Side-chain preferences of a nanobody designed against a VapC family toxin

The starting design is a 118-residue nanobody modelled with its CDR2 against a largely hydrophobic, helical surface of the target and its CDR3 along an adjoining, more polar stretch. The target is a type II toxin-antitoxin system VapC family toxin from a Gemmatimonadota bacterium. All structures and outcomes here express a computational model's assessment of the interface, and none is a laboratory measurement.

Target sequence: MYLLDTGVVFELRRPEPHPSVVRWIIEAPSDQLFLSAATMGEIQAGIENVRDWDPRSATELEVWLEAVIESGAVLPMDAECFREYARIQHRRPRGVSSVAMIAAAARVHQLTVVTRDGQDFRRLGVACVNPFGL

Starting nanobody sequence: QVQLVESGGGLVQPGGSLRLSCVDSRSIFSFGGMNWYRQAPGKERELVAALNQFVFSFYADSVKGRFTISRDNAKNTVYLQMRDLKPEDTAVYYCNLKRFDDDDDNPWGQGTQVTVSS

In silico complex, binder last:
């Protein structure tokens, strides 16, 4: 089972996404692909930036994001995820880390993270795969 | 055991339009995605368009700007709207979606024939 990181979601939203990423997503079993609630938060932060200068585009992105949430494939950050987040963040720089939240969800649910740059996730002991490199 | 029914094909002139439908009488749309493929005589089946559960739409280069994939959740139906049809679009069109617990790909349906000729 796979957990897409936020960077892969942004790549798929591009007008012309990287062909290897598109092929990887299409070829993966659809019921094995998940998103993190942390990614929903990162996307919403981006939508608020767009709203500052283009409210119509922000509304269209929110319609899209709501449909993604309704898909049922977005994993919540429950108590076990936040306990694991705290273990990951021990003795690390202060502040909120979406990478650590994604890593926590991946540990709790035993998921492989799909990411362009797995170095940060591997340092956190999370299995990963790079859809860009093949 | 075919779970998917394609419809909406037919004979059209070049430049014409058709809308194909893919209906799932089971719960395969619980993930909200579907792929469209086509197979011309003597050729291999090729991906034409995809809509995944995260609402990403993808298109083959040969159909970009002419074809649009969409979903109606209330009807449990995925559509392929085809515009500016060309003779090279002539094929049998199929919908399908890969799932993990299938040892094989999901069985293909009968498809719907699209023929573009004057």
């Amino acid at each position: 089972m796979y957990l897409l990181d936020t960077g892969v979601v942004f790549e798929l939203r591009r007008p012309e996404p990287h062909p290897s990423v598109v092929r990887w997503i299409i070829e993966a079993p659809s019921d094995q692909l998940f998103l993190s609630a942390a990614t929903m938060g990162e996307i919403q932060a981006g939508i608020e930036n767009v709203r500052d200068w283009d409210p119509r585009s922000a509304t269209e992105l929110e319609v899209w994001l709501e449909a993604v949430i309704e898909s049922g494939a977005v994993l919540p950050m429950d108590a076990e995820c936040f306990r694991e987040y705290a273990r990951i963040q021990h003795r690390r720089p202060r502040g909120v880390s979406s990478v650590a939240m994604i890593a926590a969800a991946a540990r709790v649910h035993q998921l492989t993270v799909v990411t362009r740059d797995g170095q940060d996730f591997r340092r956190l002991g999370v299995a990963c795969v790079n859809p860009f490199g093949l | 055991q075919v779970q998917l029914v394609e419809s909406g094909g037919g004979l059209v002139q070049p430049g014409g339009s058709l809308r194909l439908s893919c209906v799932d009488s089971r719960s395969i749309f619980s993930f909200g995605g579907m792929n469209w493929y086509r197979q011309a005589p003597g050729k291999e089946r090729e991906l034409v368009a995809a809509l995944n559960q995260f609402v990403f739409s993808f298109y083959a280069d040969s159909v970009k700007g002419r074809f649009t994939i969409s979903r109606d959740n209330a009807k449990n139906t995925v559509y392929l709207q085809m515009r500016d049809l060309k003779p090279e679009d002539t094929a049998v069109y199929y919908c399908n979606l890969k799932r993990f617990d299938d040892d094989d790909d999901n069985p293909w349906g009968q498809g719907t024939q699209v023929t573009v000729s004057s």

Residues are numbered sequentially along each chain, without an antibody numbering scheme. In CDR2, Phe54 lies against target Leu4, Leu33, Phe34, Leu35 and Ala73, Phe56 against target Leu12, Arg13 and Trp64, and Phe58 against target Leu12, Val22, Ile25 and Ile26. CDR3 follows the target from Pro29 to Gln32. Each candidate is made from, and compared with, the best design so far, called the reference. All edits are in the nanobody.

The first candidate, p.Asn35Ile in CDR1, ranks about the same as the starting design and is not kept. Both side chains only graze target Ile26, so the added hydrophobicity seems to find little to bury.

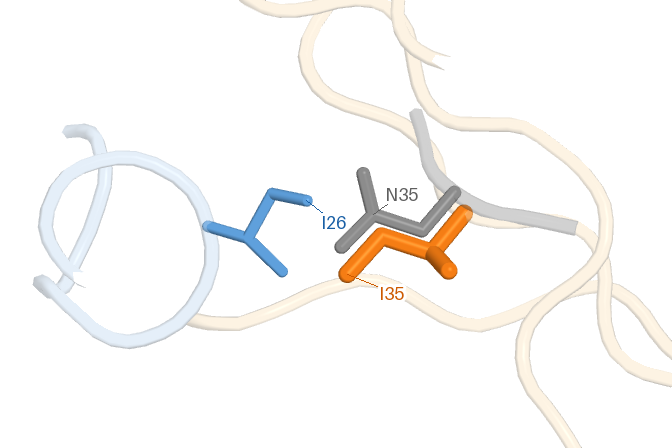
The p.Asn35Ile edit beside target Ile26, with the old side chain in gray, the new one in orange and target residues in blue. Here and below, any dashes link polar atoms that lie close in one sampled model; the text counts only contacts that most of the models share.

Combining p.Phe58Ser in CDR2 with p.Arg99Ile in CDR3 sharply decreases predicted affinity, and the complex can no longer be modelled reliably. Serine is too small and polar to replace the ring against target Leu12, Val22, Ile25 and Ile26, while isoleucine removes a positive charge beside target Asp31. Either loss could be responsible.

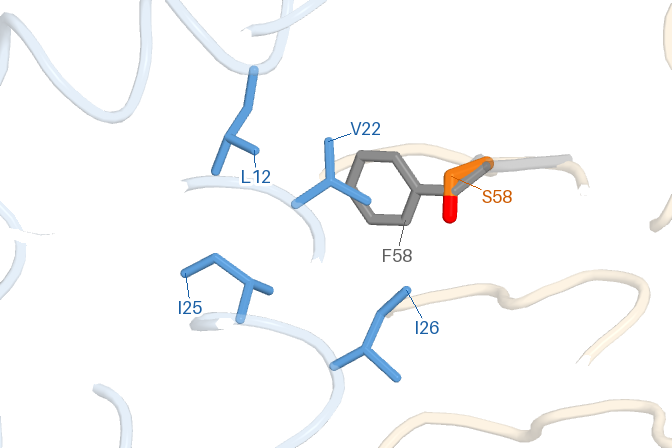
The p.Phe58Ser edit, overlaid on the reference pose, with target Leu12, Val22, Ile25 and Ile26.

A candidate with p.Phe56Leu and p.Phe58Pro ranks far worse, again without a dependable placement. Both rings that cover target Leu12 disappear together, and proline may also distort the CDR2 backbone, though the effects cannot be separated.

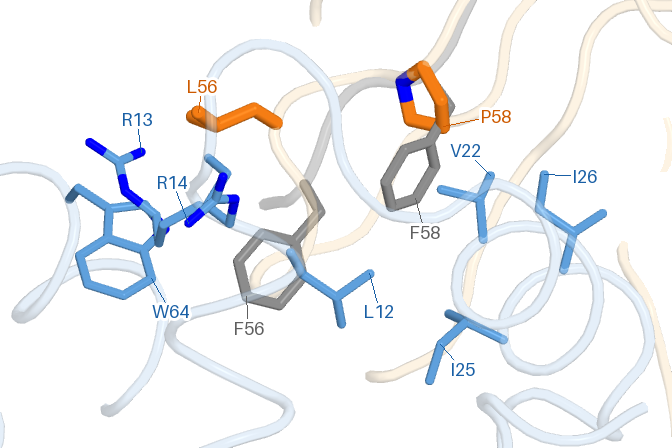
The p.Phe56Leu and p.Phe58Pro edits, overlaid on the reference pose, near target Leu12, Arg13, Ile25, Ile26 and Trp64.

With p.Arg99Ser and p.Phe100Leu in CDR3, predicted affinity decreases. In the reference, Arg99 touches target Asp31, and Phe100 rests against target Pro29 and Gln32 while its backbone hydrogen-bonds to Asp31. Smaller side chains may cover this stretch less well, but the new pose is too uncertain to show it. The starting design remains the reference.

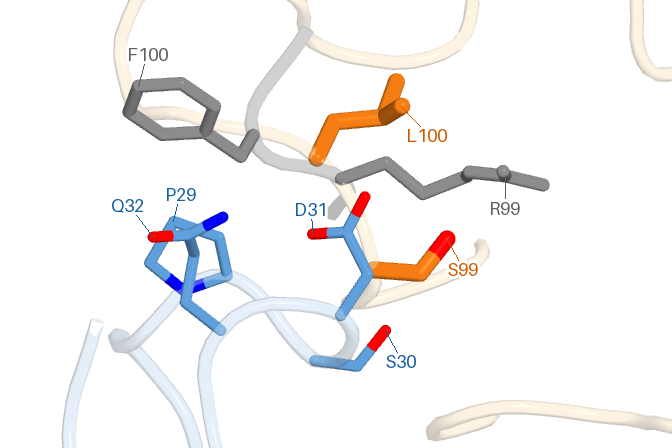
The p.Arg99Ser and p.Phe100Leu edits, overlaid on the reference pose, beside target Pro29 to Gln32.

The pairing of p.Gly32His in CDR1 with p.Phe100Tyr ranks better and becomes the reference. Gly32 has no stable contact, whereas His32 forms a backbone hydrogen bond to target Ser30. Tyr100 gives up the phenylalanine's contacts to lie against target Asp31, and the main chain of the nanobody's Arg99 now pairs with that of target Ser30 and Asp31. Better hydrogen bonding along this segment may explain the gain, which cannot be credited to either edit alone.

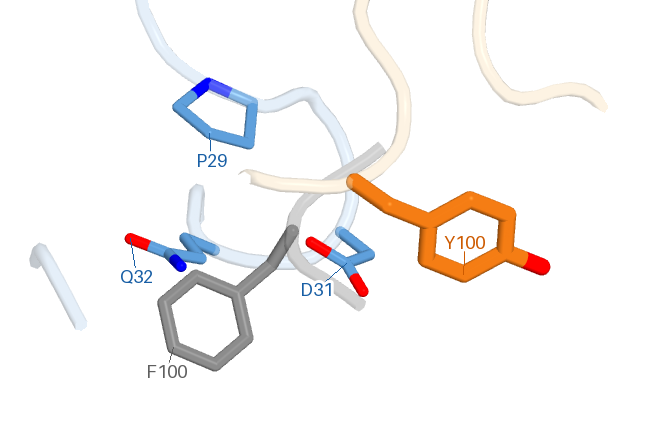
The p.Phe100Tyr edit with target Pro29, Asp31 and Gln32.

Predicted affinity increases with p.Gln53Lys in CDR2, and this edit is carried forward. Gln53 hydrogen-bonds to the backbone of target Ser30. Lysine preserves that bond, adds one to the backbone of target Leu33 and also lies against that residue. Its long, flexible chain ending in a charged amine seems well suited to reaching backbone carbonyls beside a hydrophobic patch. The nanobody's His32 gains a bond to target Asp31, although some CDR3 contacts lapse.

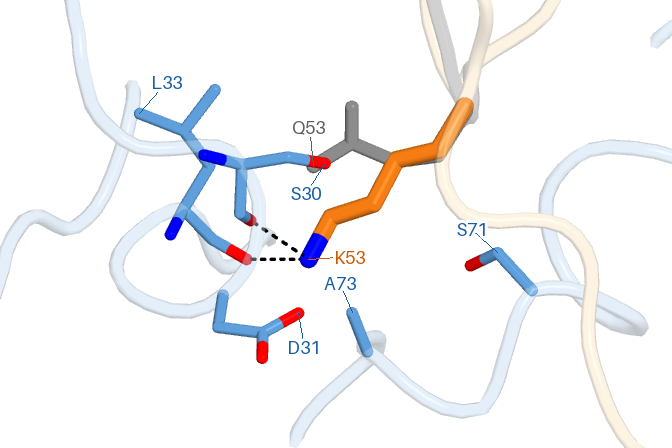
The p.Gln53Lys edit with target Ser30, Asp31, Leu33, Ser71 and Ala73.

Next, p.Phe56Leu with p.Lys98His in CDR3 ranks far worse. Leu56 still meets target Leu12, Arg13 and Trp64 but misses Val9, which Phe56 reaches in the current reference. His98 turns to target Ile26, abandoning the lysine's contact with target Pro29 and its main-chain bond to Ser30. Both regions of the interface change, so the cause remains ambiguous.

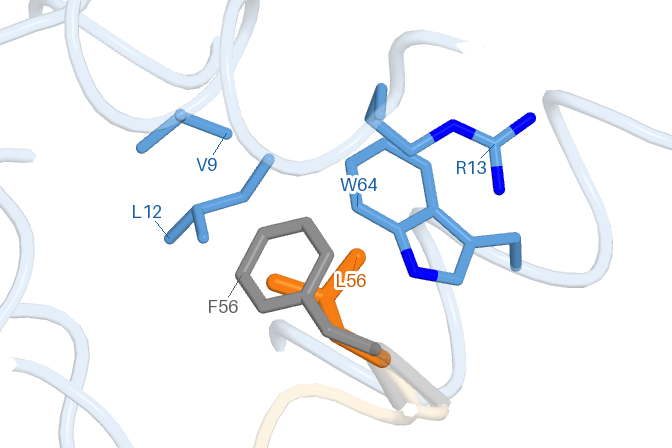
The p.Phe56Leu edit with target Val9, Leu12, Arg13 and Trp64.

On its own, p.Gly33His in CDR1 causes a large decrease in predicted affinity. The glycine has no lasting contact, while the histidine hydrogen-bonds to the backbone of target Ala28 and touches Ser30. However, neighbouring His32 loses its bonds to target Ser30 and Asp31. A bulky side chain here probably crowds the loop, showing that new contacts can come at the expense of existing ones.

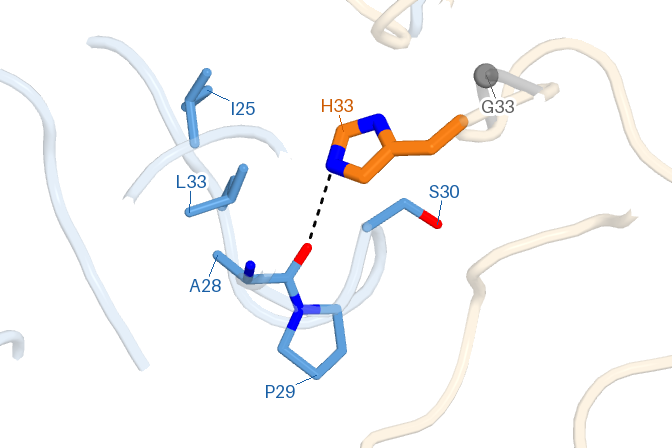
The p.Gly33His edit with target Ile25, Ala28, Pro29, Ser30 and Leu33.

The p.Lys98Arg candidate leaves predicted affinity essentially unchanged, and the reference stands. Arginine retains the contact with target Pro29 and the main-chain bond to Ser30, and adds a bond to the backbone of target Glu27. Gains and losses nearby appear to balance, suggesting that either long, basic residue serves.

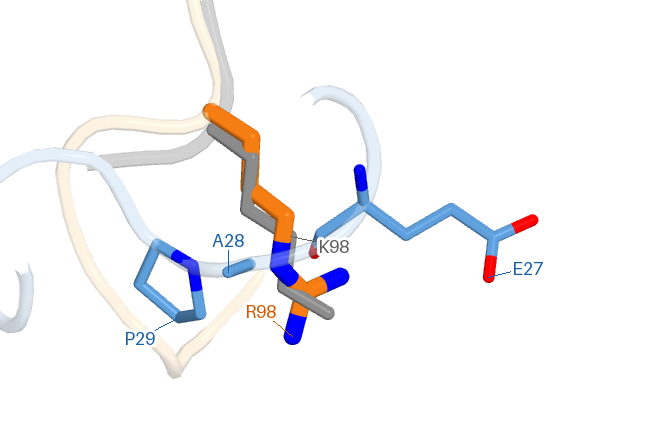
The p.Lys98Arg edit with target Glu27, Ala28 and Pro29.

Adding a hydroxyl group through p.Phe56Tyr gives a candidate that ranks worse. Tyr56 stays against target Arg13 and forms a main-chain bond with Leu12, but loses the phenylalanine's packing with target Val9, Leu12 and Trp64. The polar tip is probably hard to accommodate among these hydrophobic side chains.

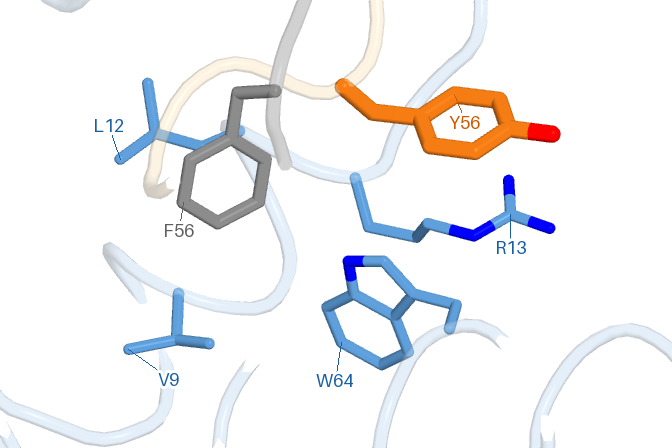
The p.Phe56Tyr edit with target Val9, Leu12, Arg13 and Trp64.

Together, p.His32Arg and p.Phe54Leu decrease predicted affinity steeply, leaving no trustworthy model of the complex. In the reference, His32 bonds to target Ser30 and Asp31, and Phe54 occupies a broad pocket lined by target Leu4, Leu33, Phe34, Leu35, Val68, Ser71 and Ala73. Leucine may underfill that pocket, but the arginine could also be disruptive.

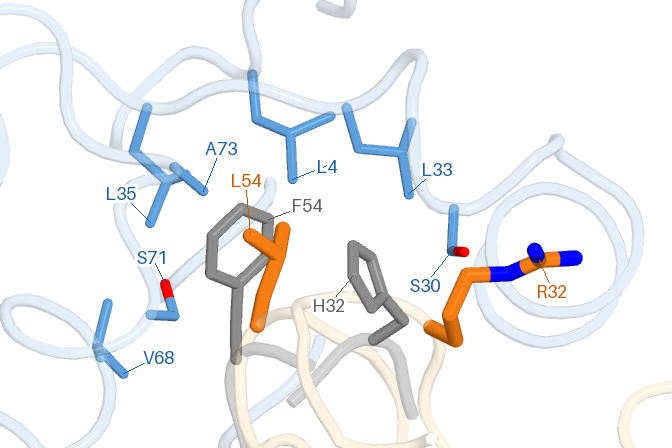
The p.Phe54Leu and p.His32Arg edits near target Leu4, Ser30, Leu33, Leu35, Val68 and Ala73.

The p.Asn35Gly candidate ranks far worse, and its position on the target is uncertain. The asparagine's faint contact with target Ile26 does not explain this. Since isoleucine is tolerated, a side chain here may be needed to support the nanobody's own structure.

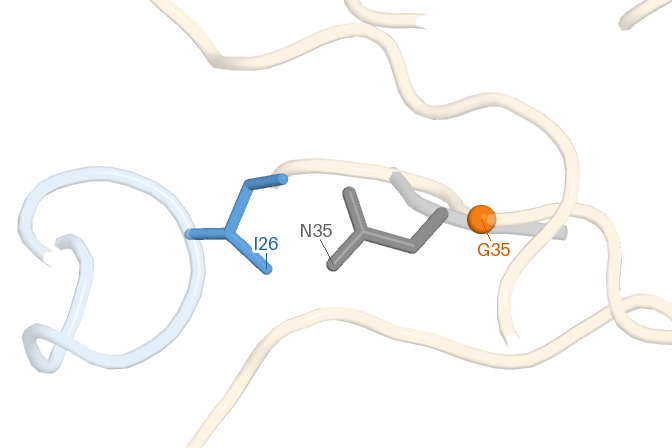
The p.Asn35Gly edit beside target Ile26.

Enlarging the ring with p.Phe58Trp decreases predicted affinity. Of the phenylalanine's target partners, Leu12, Val22, Ile25 and Ile26, tryptophan keeps only Val22, and the nanobody's Phe54 and Phe56 lose contacts too. The indole is apparently too large to settle into the same space.

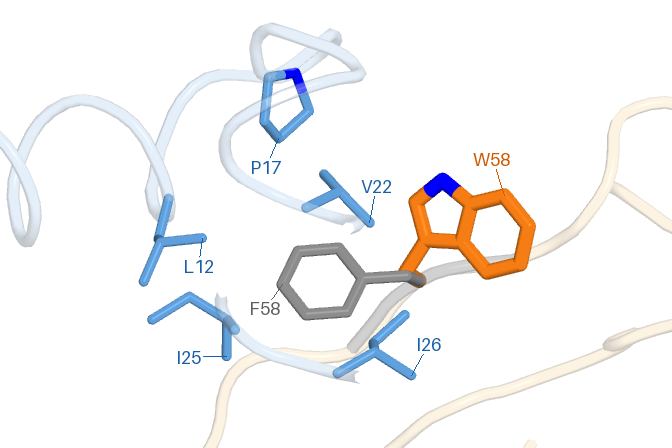
The p.Phe58Trp edit with target Leu12, Pro17, Val22, Ile25 and Ile26.

With p.Asn52Thr in CDR2, the candidate ranks better and replaces the reference. Asn52 merely brushes target Ile25 and Leu33, whereas threonine sits against Ile25, its methyl group plausibly a better match for that residue than an amide. The nanobody's Phe58 also reaches target Pro17. The gain comes even though Arg99 loses a salt bridge to target Asp31 and His32 loses its hydrogen bond there.

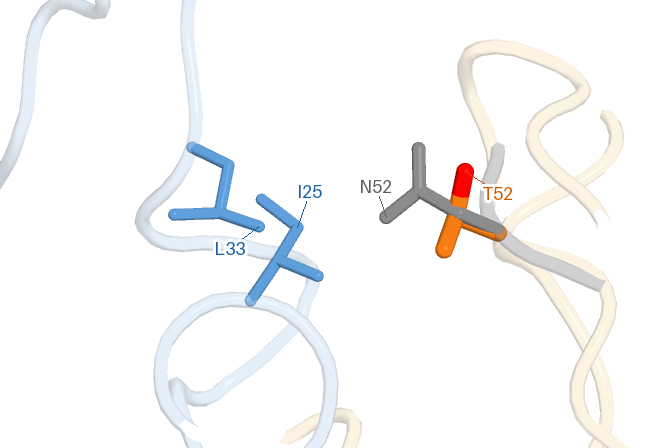
The p.Asn52Thr edit with target Ile25 and Leu33.

Predicted affinity decreases greatly when p.Asn35Gln accompanies p.Lys53Asn. Gln35 replaces a marginal contact with a bond to the backbone of target Ile26. The shorter Asn53 still bonds to target Ser30 but loses the lysine's interactions with Leu33, and His32 parts from Ser30. This fits a preference for lysine at position 53, although the glutamine may contribute to the decline.

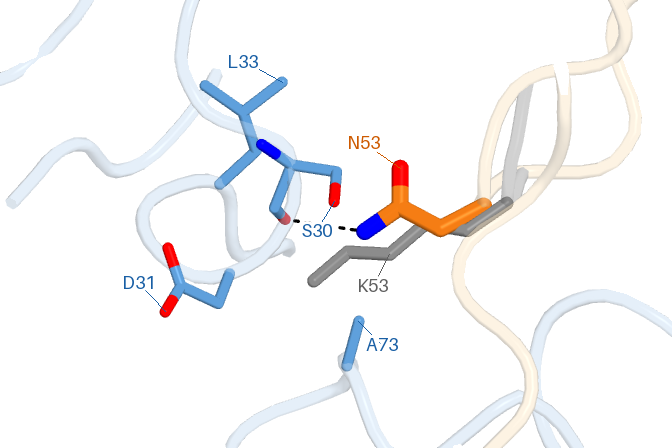
The p.Lys53Asn edit with target Ser30, Asp31, Leu33 and Ala73.

The best design overall carries p.Gly32His, p.Asn52Thr, p.Gln53Lys and p.Phe100Tyr. It ranks far better than the starting design, and its interface is predicted with confidence.

Final nanobody sequence: QVQLVESGGGLVQPGGSLRLSCVDSRSIFSFHGMNWYRQAPGKERELVAALTKFVFSFYADSVKGRFTISRDNAKNTVYLQMRDLKPEDTAVYYCNLKRYDDDDDNPWGQGTQVTVSS

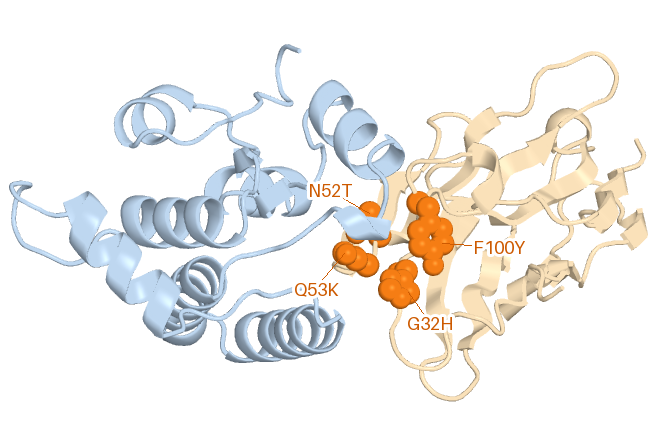
The final complex, with the target in pale blue, the nanobody in pale orange and the side chains that differ from the start as orange spheres.

For this target, the predictions favor a hydrophobic CDR2 core with phenylalanine at nanobody positions 54, 56 and 58, covering the pocket around target Leu35, the Leu12 and Trp64 patch, and the surface from Val22 to Ile26. Tyrosine at 56 and tryptophan at 58 each rank worse, while the evidence against smaller residues in this core comes only from paired edits. Beside the core, the predictions favor a small, partly nonpolar threonine at 52 against target Ile25 and a long lysine at 53 reaching the backbone of target Ser30 and Leu33.

Along target Pro29 to Asp31, the favored arrangement relies on backbone hydrogen bonds, with lysine or arginine at nanobody position 98, arginine retained at 99, and histidine at 32 and tyrosine at 100 supported as a pair. The predictions argue against adding bulk at position 33 or removing the side chain at 35, although neither site makes much contact with the target in the best design.